# Reshaping a minibinder against a bacterial AMP-binding enzyme

Our target, from a bacterial AMP-binding enzyme: MESVLAQHPAVAECSVIGAPDEVRGEVIEAYVVLRDGHDAAPELATELQQLVKTRYAAHAYPRTIHFLDALPKTPSGKTQRYLLRNRRRTELSGREAQ

Our starting design, a 94-residue minibinder: SKKEKEKAKNKLKFDIKFIIDNLADVADEEDDKKLYKTVKKLRKILKKIKKGKDVKKNLKKLRKILKKNKKKYPDYEDIFNDAIRSVKQLMALQ

Structure prediction before any mutation:
């Protein structure tokens, strides 16, 4: 899935996680860093989702696309997906308070 | 109430699973076979807890393994602390 998203010319890097969901337990979500000159627009998010549906799996695509300036990384340069998963868990809990 | 306590227990079991899956991600990303074996052990113990088998004993076992591995993986201390906290909270509800 990440390799398919990375094929898009606007994508500098990405990370795919399982985020908590009340109905399904977990859902697939993607965090995307865009190359310079590209805007974090809803149309681009839809385009990325469609790319995964077409080139990876019609029924297993990211439910949500999040755009970030940078992915969290270890000093060795590996993406820390657990930080993304934990932040998403906190965000979803906080939405209930709004 | 008994319903609220059971709901809290189920939430904590879900949280512990979620955090163990974070450790699985780390093991895969670091290509760490020893951590992967630890994750498999943690998953087996959690499965017994979810079935109601020797819950107090198995919670103590989870905590012990997590504390031991926390010392081995200082870069991931936050994940282990999160898991240990959830295990302690579930122990308090037994």
């Amino acid at each position: 899935m990440e390799s398919v998203l990375a094929q898009h010319p606007a994508v500098a890097e990405c990370s795919v996680i399982g985020a908590p969901d009340e109905v399904r337990g977990e859902v697939i979500e993607a965090y995307v860093v865009l190359r310079d000159g590209h805007d974090a627009a809803p149309e681009l998010a839809t385009e990325l989702q469609q790319l995964v549906k077409t080139r990876y799996a019609a029924h297993a695509y990211p439910r949500t696309i999040h755009f970030l300036d940078a992915l969290p990384k270890t000093p060795s340069g590996k993406t820390q997906r657990y930080l993304l998963r934990n932040r998403r868990r906190t965000e979803l809990s906080g939405r209930e308070a709004q | 109430s008994k319903k609220e306590k059971e709901k809290a227990k189920n939430k904590l079991k879900f949280d512990i699973k979620f955090i163990i899956d974070n450790l699985a991600d780390v093991a895969d990303e670091e290509d760490d076979k020893k951590l992967y074996k630890t994750v498999k052990k943690l998953r087996k113990i959690l499965k017994k807890i979810k079935k109601g088998k020797d819950v107090k004993k198995n919670l103590k076992k989870l905590r012990k393994i997590l504390k031991k591995n926390k010392k081995k993986y200082p870069d991931y201390e936050d994940i282990f602390n999160d898991a240990i906290r959830s295990v302690k909270q579930l122990m308090a509800l037994q």

The site combined an arginine-rich target helix, carrying Arg81, Tyr82, Arg85, Asn86 and Arg89, with a neighbouring patch around Pro20 and Glu26 and a loop bearing Lys78. The binder met it mostly through its first helix. Every structure and outcome here was computed rather than measured.

## Round 1: F18L

We began at binder Phe18, which rested against the target's Pro20, Arg85 and Arg89 and made a backbone hydrogen bond to Arg85. As a result of F18L, predicted affinity decreased. No reliable pose emerged, perhaps because leucine could not span what the flat ring had covered.

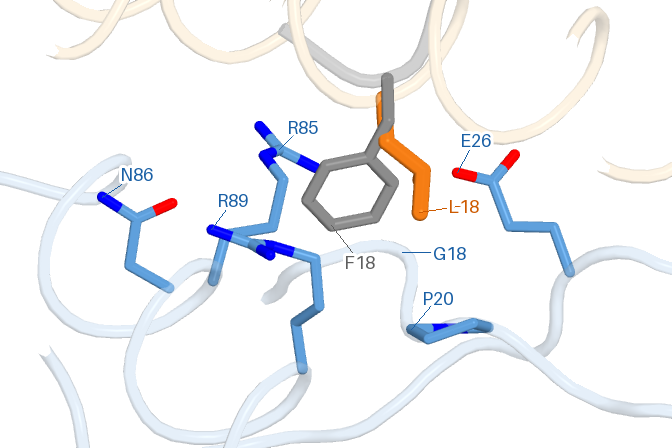
F18L near target Pro20, Arg85 and Arg89, with the old side chain gray, the new one orange and target residues blue. Throughout, dashed lines are the polar contacts of just the one model drawn; the text goes by what most predictions agree on, which may be fewer bonds.

## Round 2: F14L+D28S+E29S

Binder Phe14 touched the target's Pro20, Asp28 grazed its Arg81, and Glu29 made a salt bridge with Arg81 and a backbone hydrogen bond to Lys78. These replacements appeared detrimental to predicted binding. The pose became uncertain; losing two acids beside a basic surface may have hurt, though no replacement was tested separately.

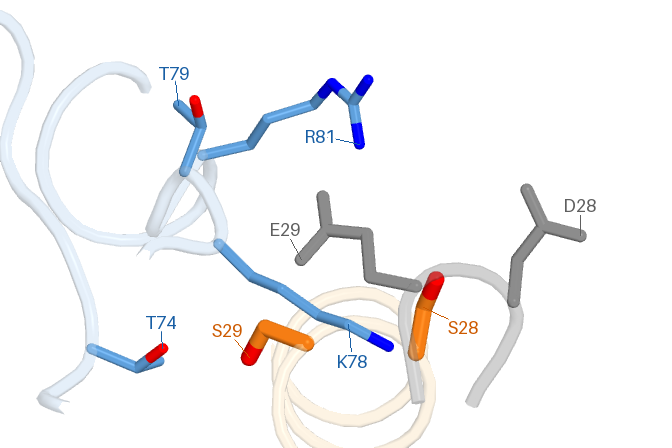
D28S and E29S beside target Thr74, Lys78, Thr79 and Arg81.

## Round 3: N22V

Binder Asn22 lay against the target's Tyr82 and hydrogen-bonded to its Arg85 and Asn86. When N22V entered the best design so far, modelled binding declined. The binder could not be placed with confidence, plausibly because valine's side chain offers no hydrogen bonds.

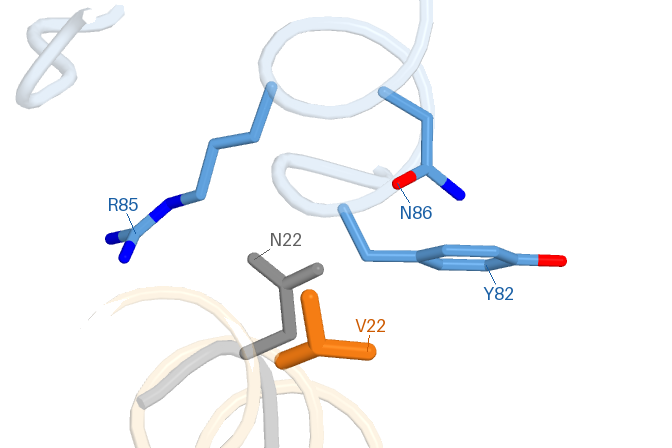
N22V among target Tyr82, Arg85 and Asn86.

## Round 4: D15E+E29I+I79Y

Binder Asp15 and Glu29 paired with the target's Arg89 and Arg81 respectively, while binder Ile79 leaned on target Tyr82. This variant was predicted to bind more loosely. Without a trustworthy pose, we could not tell whether the longer acid, the lost charge or the added bulk mattered.

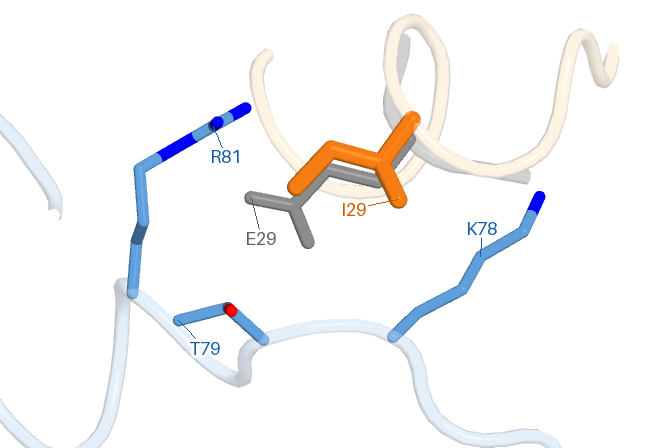
E29I near target Lys78, Thr79 and Arg81, with the variant laid onto the earlier design's pose.

## Round 5: F14V+F18I+I79V

Next came binder Phe14 and Phe18, both on the target's Pro20, and binder Ile79, on its Tyr82. The resulting design was a looser predicted binder than the best design so far. It found no convincing pose, possibly because all three replacements took away hydrophobic surface.

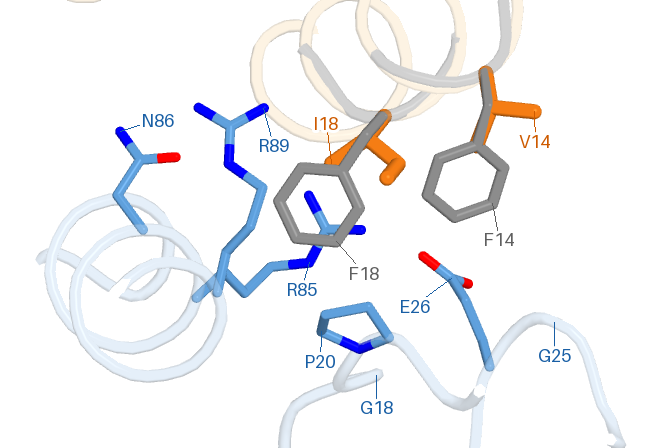
F14V and F18I near target Pro20, Glu26 and Arg85, with the variant laid onto the earlier design's pose.

## Round 6: N10R+E29N

Binder Asn10 had no lasting target contact, while Glu29 held the target's Lys78 and Arg81. With N10R+E29N, predicted affinity increased greatly, and we carried both forward.

Arg10 still had no steady partner. Asn29 nestled against the target's Thr74 and Gln80 and hydrogen-bonded to its Thr79 backbone. Binder Asp25 also engaged, touching target Arg81 and bonding to the backbones of Arg81 and Tyr82. The short, neutral amide may have let the helix seat more closely, but neither replacement was tested alone.

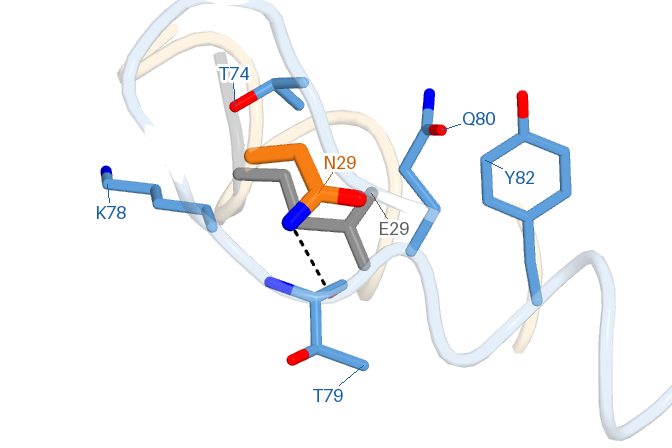
E29N beside target Thr74, Thr79 and Gln80, with the old binder laid onto the new pose.

## Round 7: F18L

In this new background, binder Phe18 touched the target's Glu26 as well as Pro20, Arg85 and Arg89. F18L appeared strongly detrimental to predicted binding. Again there was no dependable pose, suggesting that the contacts gained elsewhere could not stand in for the ring.

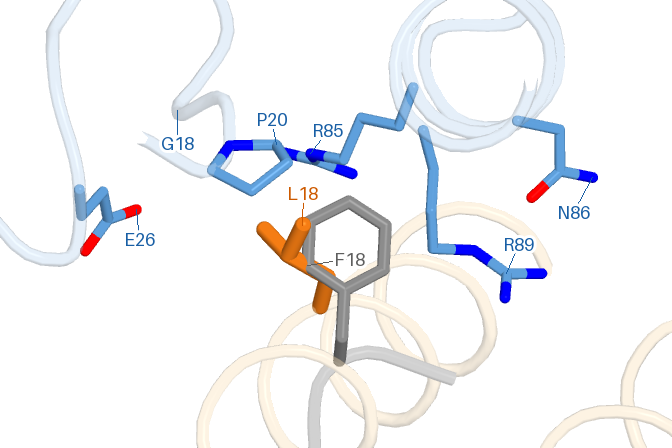
F18L among target Pro20, Glu26, Arg85 and Arg89.

## Round 8: I19Y

Binder Ile19 only brushed the target's Arg89. When I19Y was introduced, modelled binding declined.

Tyr19 did hydrogen-bond to that arginine, but binder Asp82 lost its salt bridge to it, and binder Lys11 came near its like charge. Binder Phe14 and Asn29 also slipped off target Glu26 and Gln80 respectively. The new bond apparently did not repay those costs here.

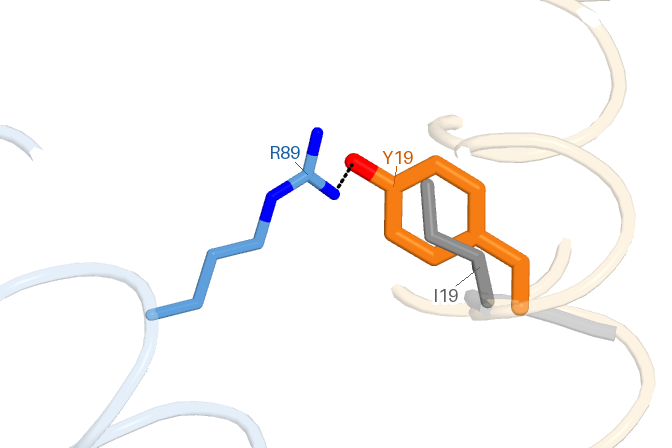
I19Y beside target Arg89.

## Round 9: N22D

We returned to binder Asn22, which contacted the target's Tyr82, Arg85 and Asn86. The N22D variant was expected to bind more loosely than the best design so far.

Asp22 stayed on Tyr82 and formed salt bridges with target Arg85 and Arg89. Binder Lys17 and Asp25 gained bridges to target Glu26 and Arg85 respectively. However, binder Phe14 left target Pro20, and binder Phe18, while reaching target Ala19, lost Arg89 and its backbone bond to Arg85. In this background, disturbed aromatic packing may have outweighed the charge pairing.

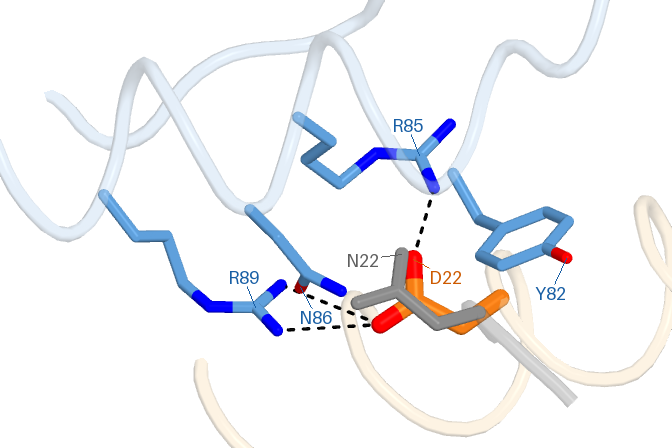
N22D among target Tyr82, Arg85, Asn86 and Arg89.

## Round 10: F18L+K56L+Y76F

Alongside binder Phe18, on the target's Pro20 and Arg85, we changed Lys56, which had no stable target contact, and Tyr76, which touched target Tyr82. The result was a far looser predicted binder. Its pose was unresolved; F18L alone had done similar damage, so we learned little about its companions.

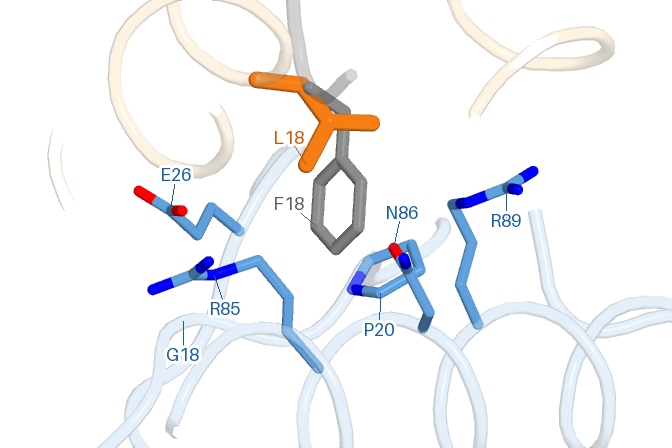
F18L near target Pro20, Glu26, Arg85 and Arg89.

## Round 11: F14Y+F18L+I19Y

Binder Phe14 covered the target's Pro20, Gly25 and Glu26, binder Phe18 reached from Pro20 to the arginine-rich helix, and binder Ile19 skimmed target Arg89. As a result of these replacements, predicted affinity fell sharply. No credible pose remained, so tyrosines nearby apparently could not make up for the ring at 18.

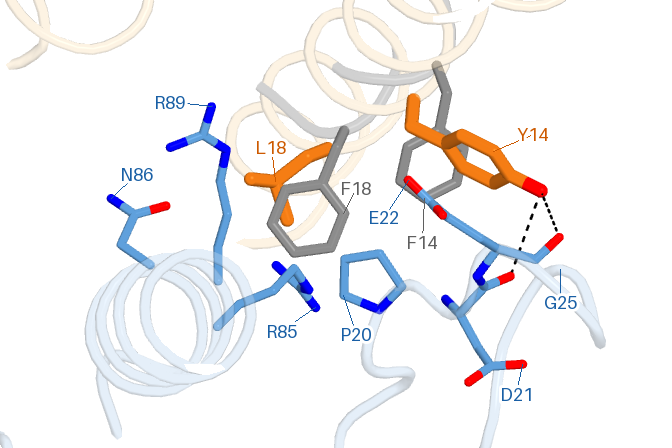
F14Y and F18L near target Pro20, Gly25, Arg85 and Arg89.

## Round 12: F14Y+F18L

Here we changed just the two binder phenylalanines sharing the target's Pro20 and Glu26. The pair appeared highly detrimental to modelled binding. Placement was again uncertain, and F18L was probably explanation enough.

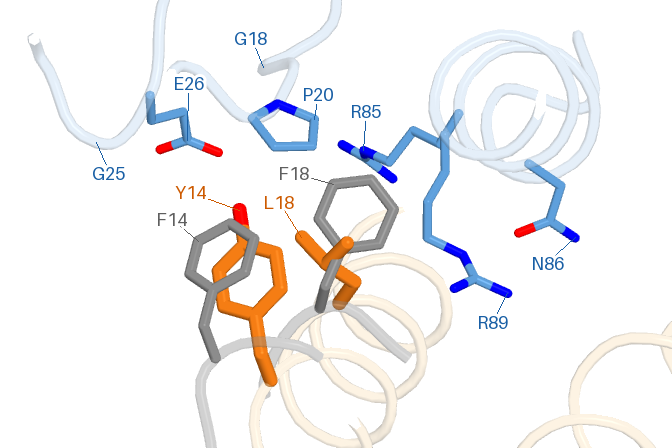
F14Y and F18L around target Pro20, Gly25, Glu26 and Arg85.

## Round 13: F14Y+I19Y+N22D

Binder Phe14 sat on the target's Pro20, Gly25 and Glu26, binder Ile19 just reached its Arg89, and binder Asn22 met its Tyr82, Arg85 and Asn86. When these replacements entered the best design so far, predicted binding improved, and we kept all three.

Tyr14 lay against target Gly25 and Glu26, Tyr19 packed against Arg89, and Asp22 bridged Arg85 and Arg89. The extra salt bridges from binder Lys17 and Asp25 returned, though Asp25 lost its bond to the target's Arg81 backbone.

Remember that I19Y and N22D had each scored poorly alone. Binder Phe18 again let go of target Arg89, but now Tyr19 covered it, so the replacements may have compensated for one another. F14Y's own share remained unknown.

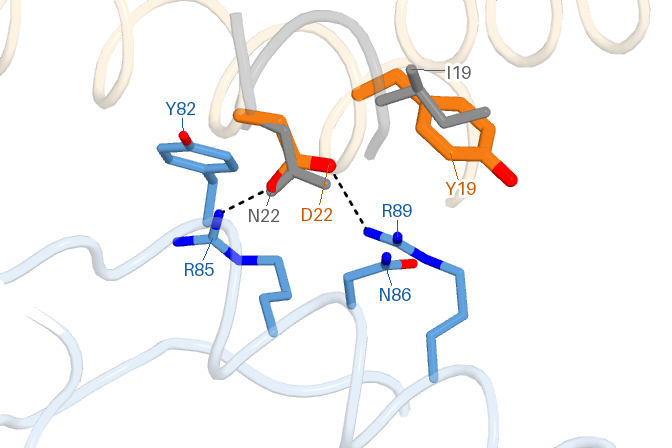
I19Y and N22D beside target Tyr82, Arg85, Asn86 and Arg89.

## Round 14: D31E

Binder Asp31, in a loop, formed a salt bridge with the target's Lys78. With D31E, the design was predicted to bind more loosely. Glu31 kept the bridge, but binder Asp25 stopped packing against target Arg81. Perhaps the longer acid nudged this end of the helix away.

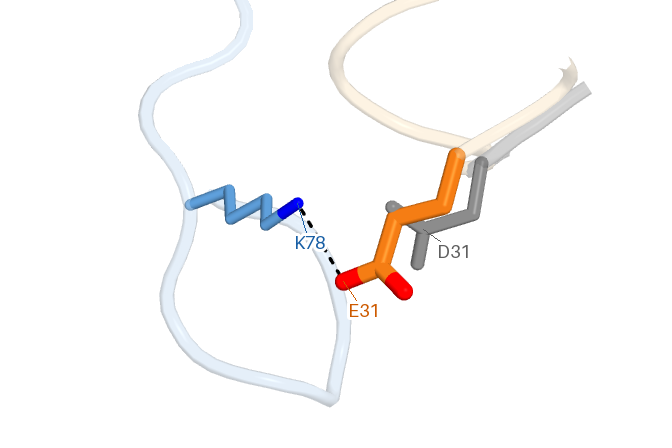
D31E beside target Lys78.

## Round 15: F18E+V26L

Binder Phe18 now contacted the target's Ala19, Pro20, Glu26 and Arg85, and binder Val26 rested on its Tyr82. This pair yielded a much looser predicted binder, with no well-defined pose. Trading the ring for an acid near target Glu26 was the likely problem, although V26L may have contributed.

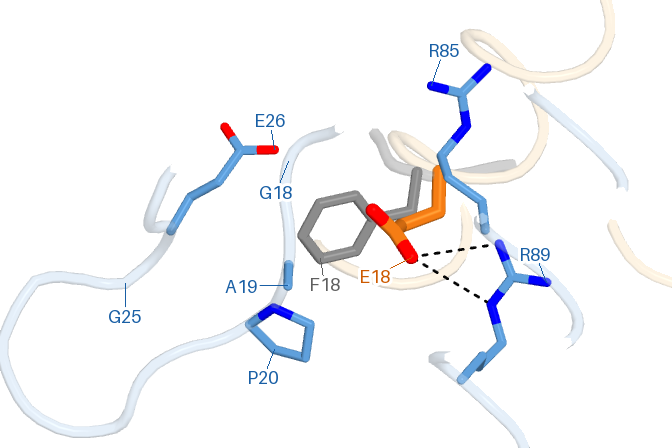
F18E among target Ala19, Pro20, Glu26 and Arg85.

## Round 16: Y76F

Binder Tyr76, in a loop, packed against the target's Tyr82. As a result of Y76F, predicted affinity increased, and we retained it.

Phe76 made only glancing contact with Tyr82, while distant binder Arg10 gained a hydrogen bond to the target's Val23 backbone. Removing the hydroxyl may have allowed a small resettling, but the contacts did not really explain the gain.

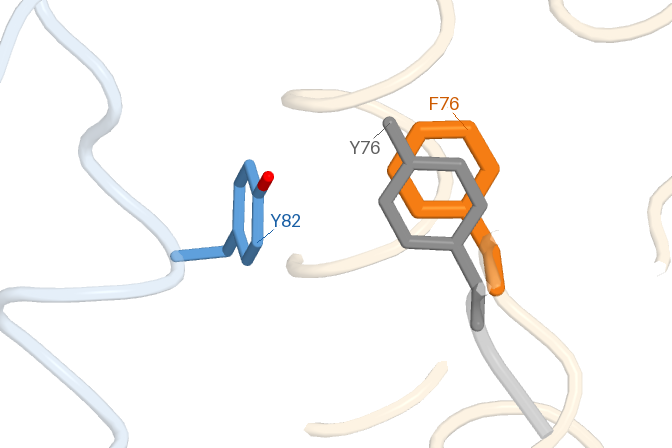
Y76F beside target Tyr82.

## Round 17: F18L+N81D

Binder Phe18 still lay between the target's Pro20 patch and Arg85, whereas binder Asn81 had no persistent target contact. F18L+N81D appeared severely detrimental to predicted binding. As with every F18L variant, no reliable pose emerged, leaving N81D's effect unknown.

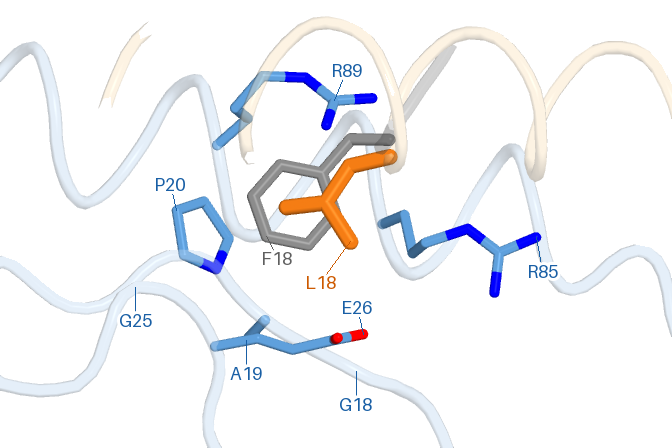
F18L among target Ala19, Pro20, Glu26 and Arg85.

## The resulting design

The best design overall came from round 16 and carried N10R+F14Y+I19Y+N22D+E29N+Y76F. It had a confidently modelled interface and far better predicted binding than the start.

Its sequence: SKKEKEKAKRKLKYDIKFYIDDLADVADNEDDKKLYKTVKKLRKILKKIKKGKDVKKNLKKLRKILKKNKKKYPDFEDIFNDAIRSVKQLMALQ

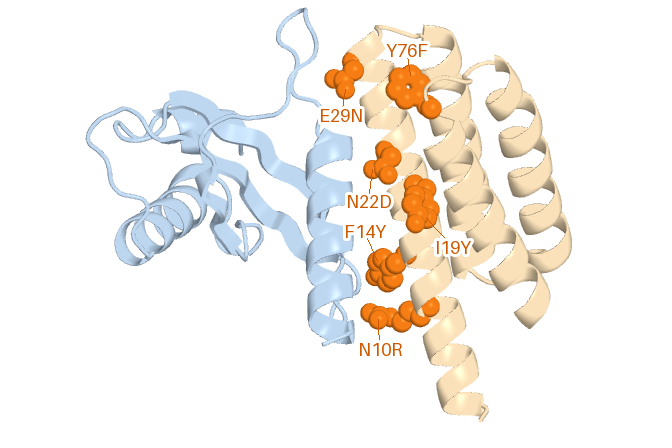
The final complex, with the target pale blue, the binder pale orange and side chains that differ from the start as orange spheres.

## What this target wants

The predictions favored one helix with aromatics at one end and short polar residues at the other. Binder Phe18 was the anchor, covering target Ala19, Pro20, Glu26 and Arg85. Around it, Tyr14 met the target's Arg24 backbone, Gly25 and Glu26, while Tyr19 covered Arg89. Basic binder residues suited this end, with Lys17 paired to target Glu26 and Arg10 reaching the Val23 backbone.

Farther along, the predictions favored aspartates at binder positions 22, 25 and 31, facing the target's arginines and Lys78. Binder Val26 packed on target Tyr82, and neutral Asn29 fitted the loop at Thr79. At binder position 76, phenylalanine was preferred to tyrosine.

They argued against losing the ring at binder position 18, putting valine at 22 or lengthening the acid at 31. They also warned against counting each new polar bond as a gain: Tyr19 and Asp22 were favored only when introduced together with Tyr14.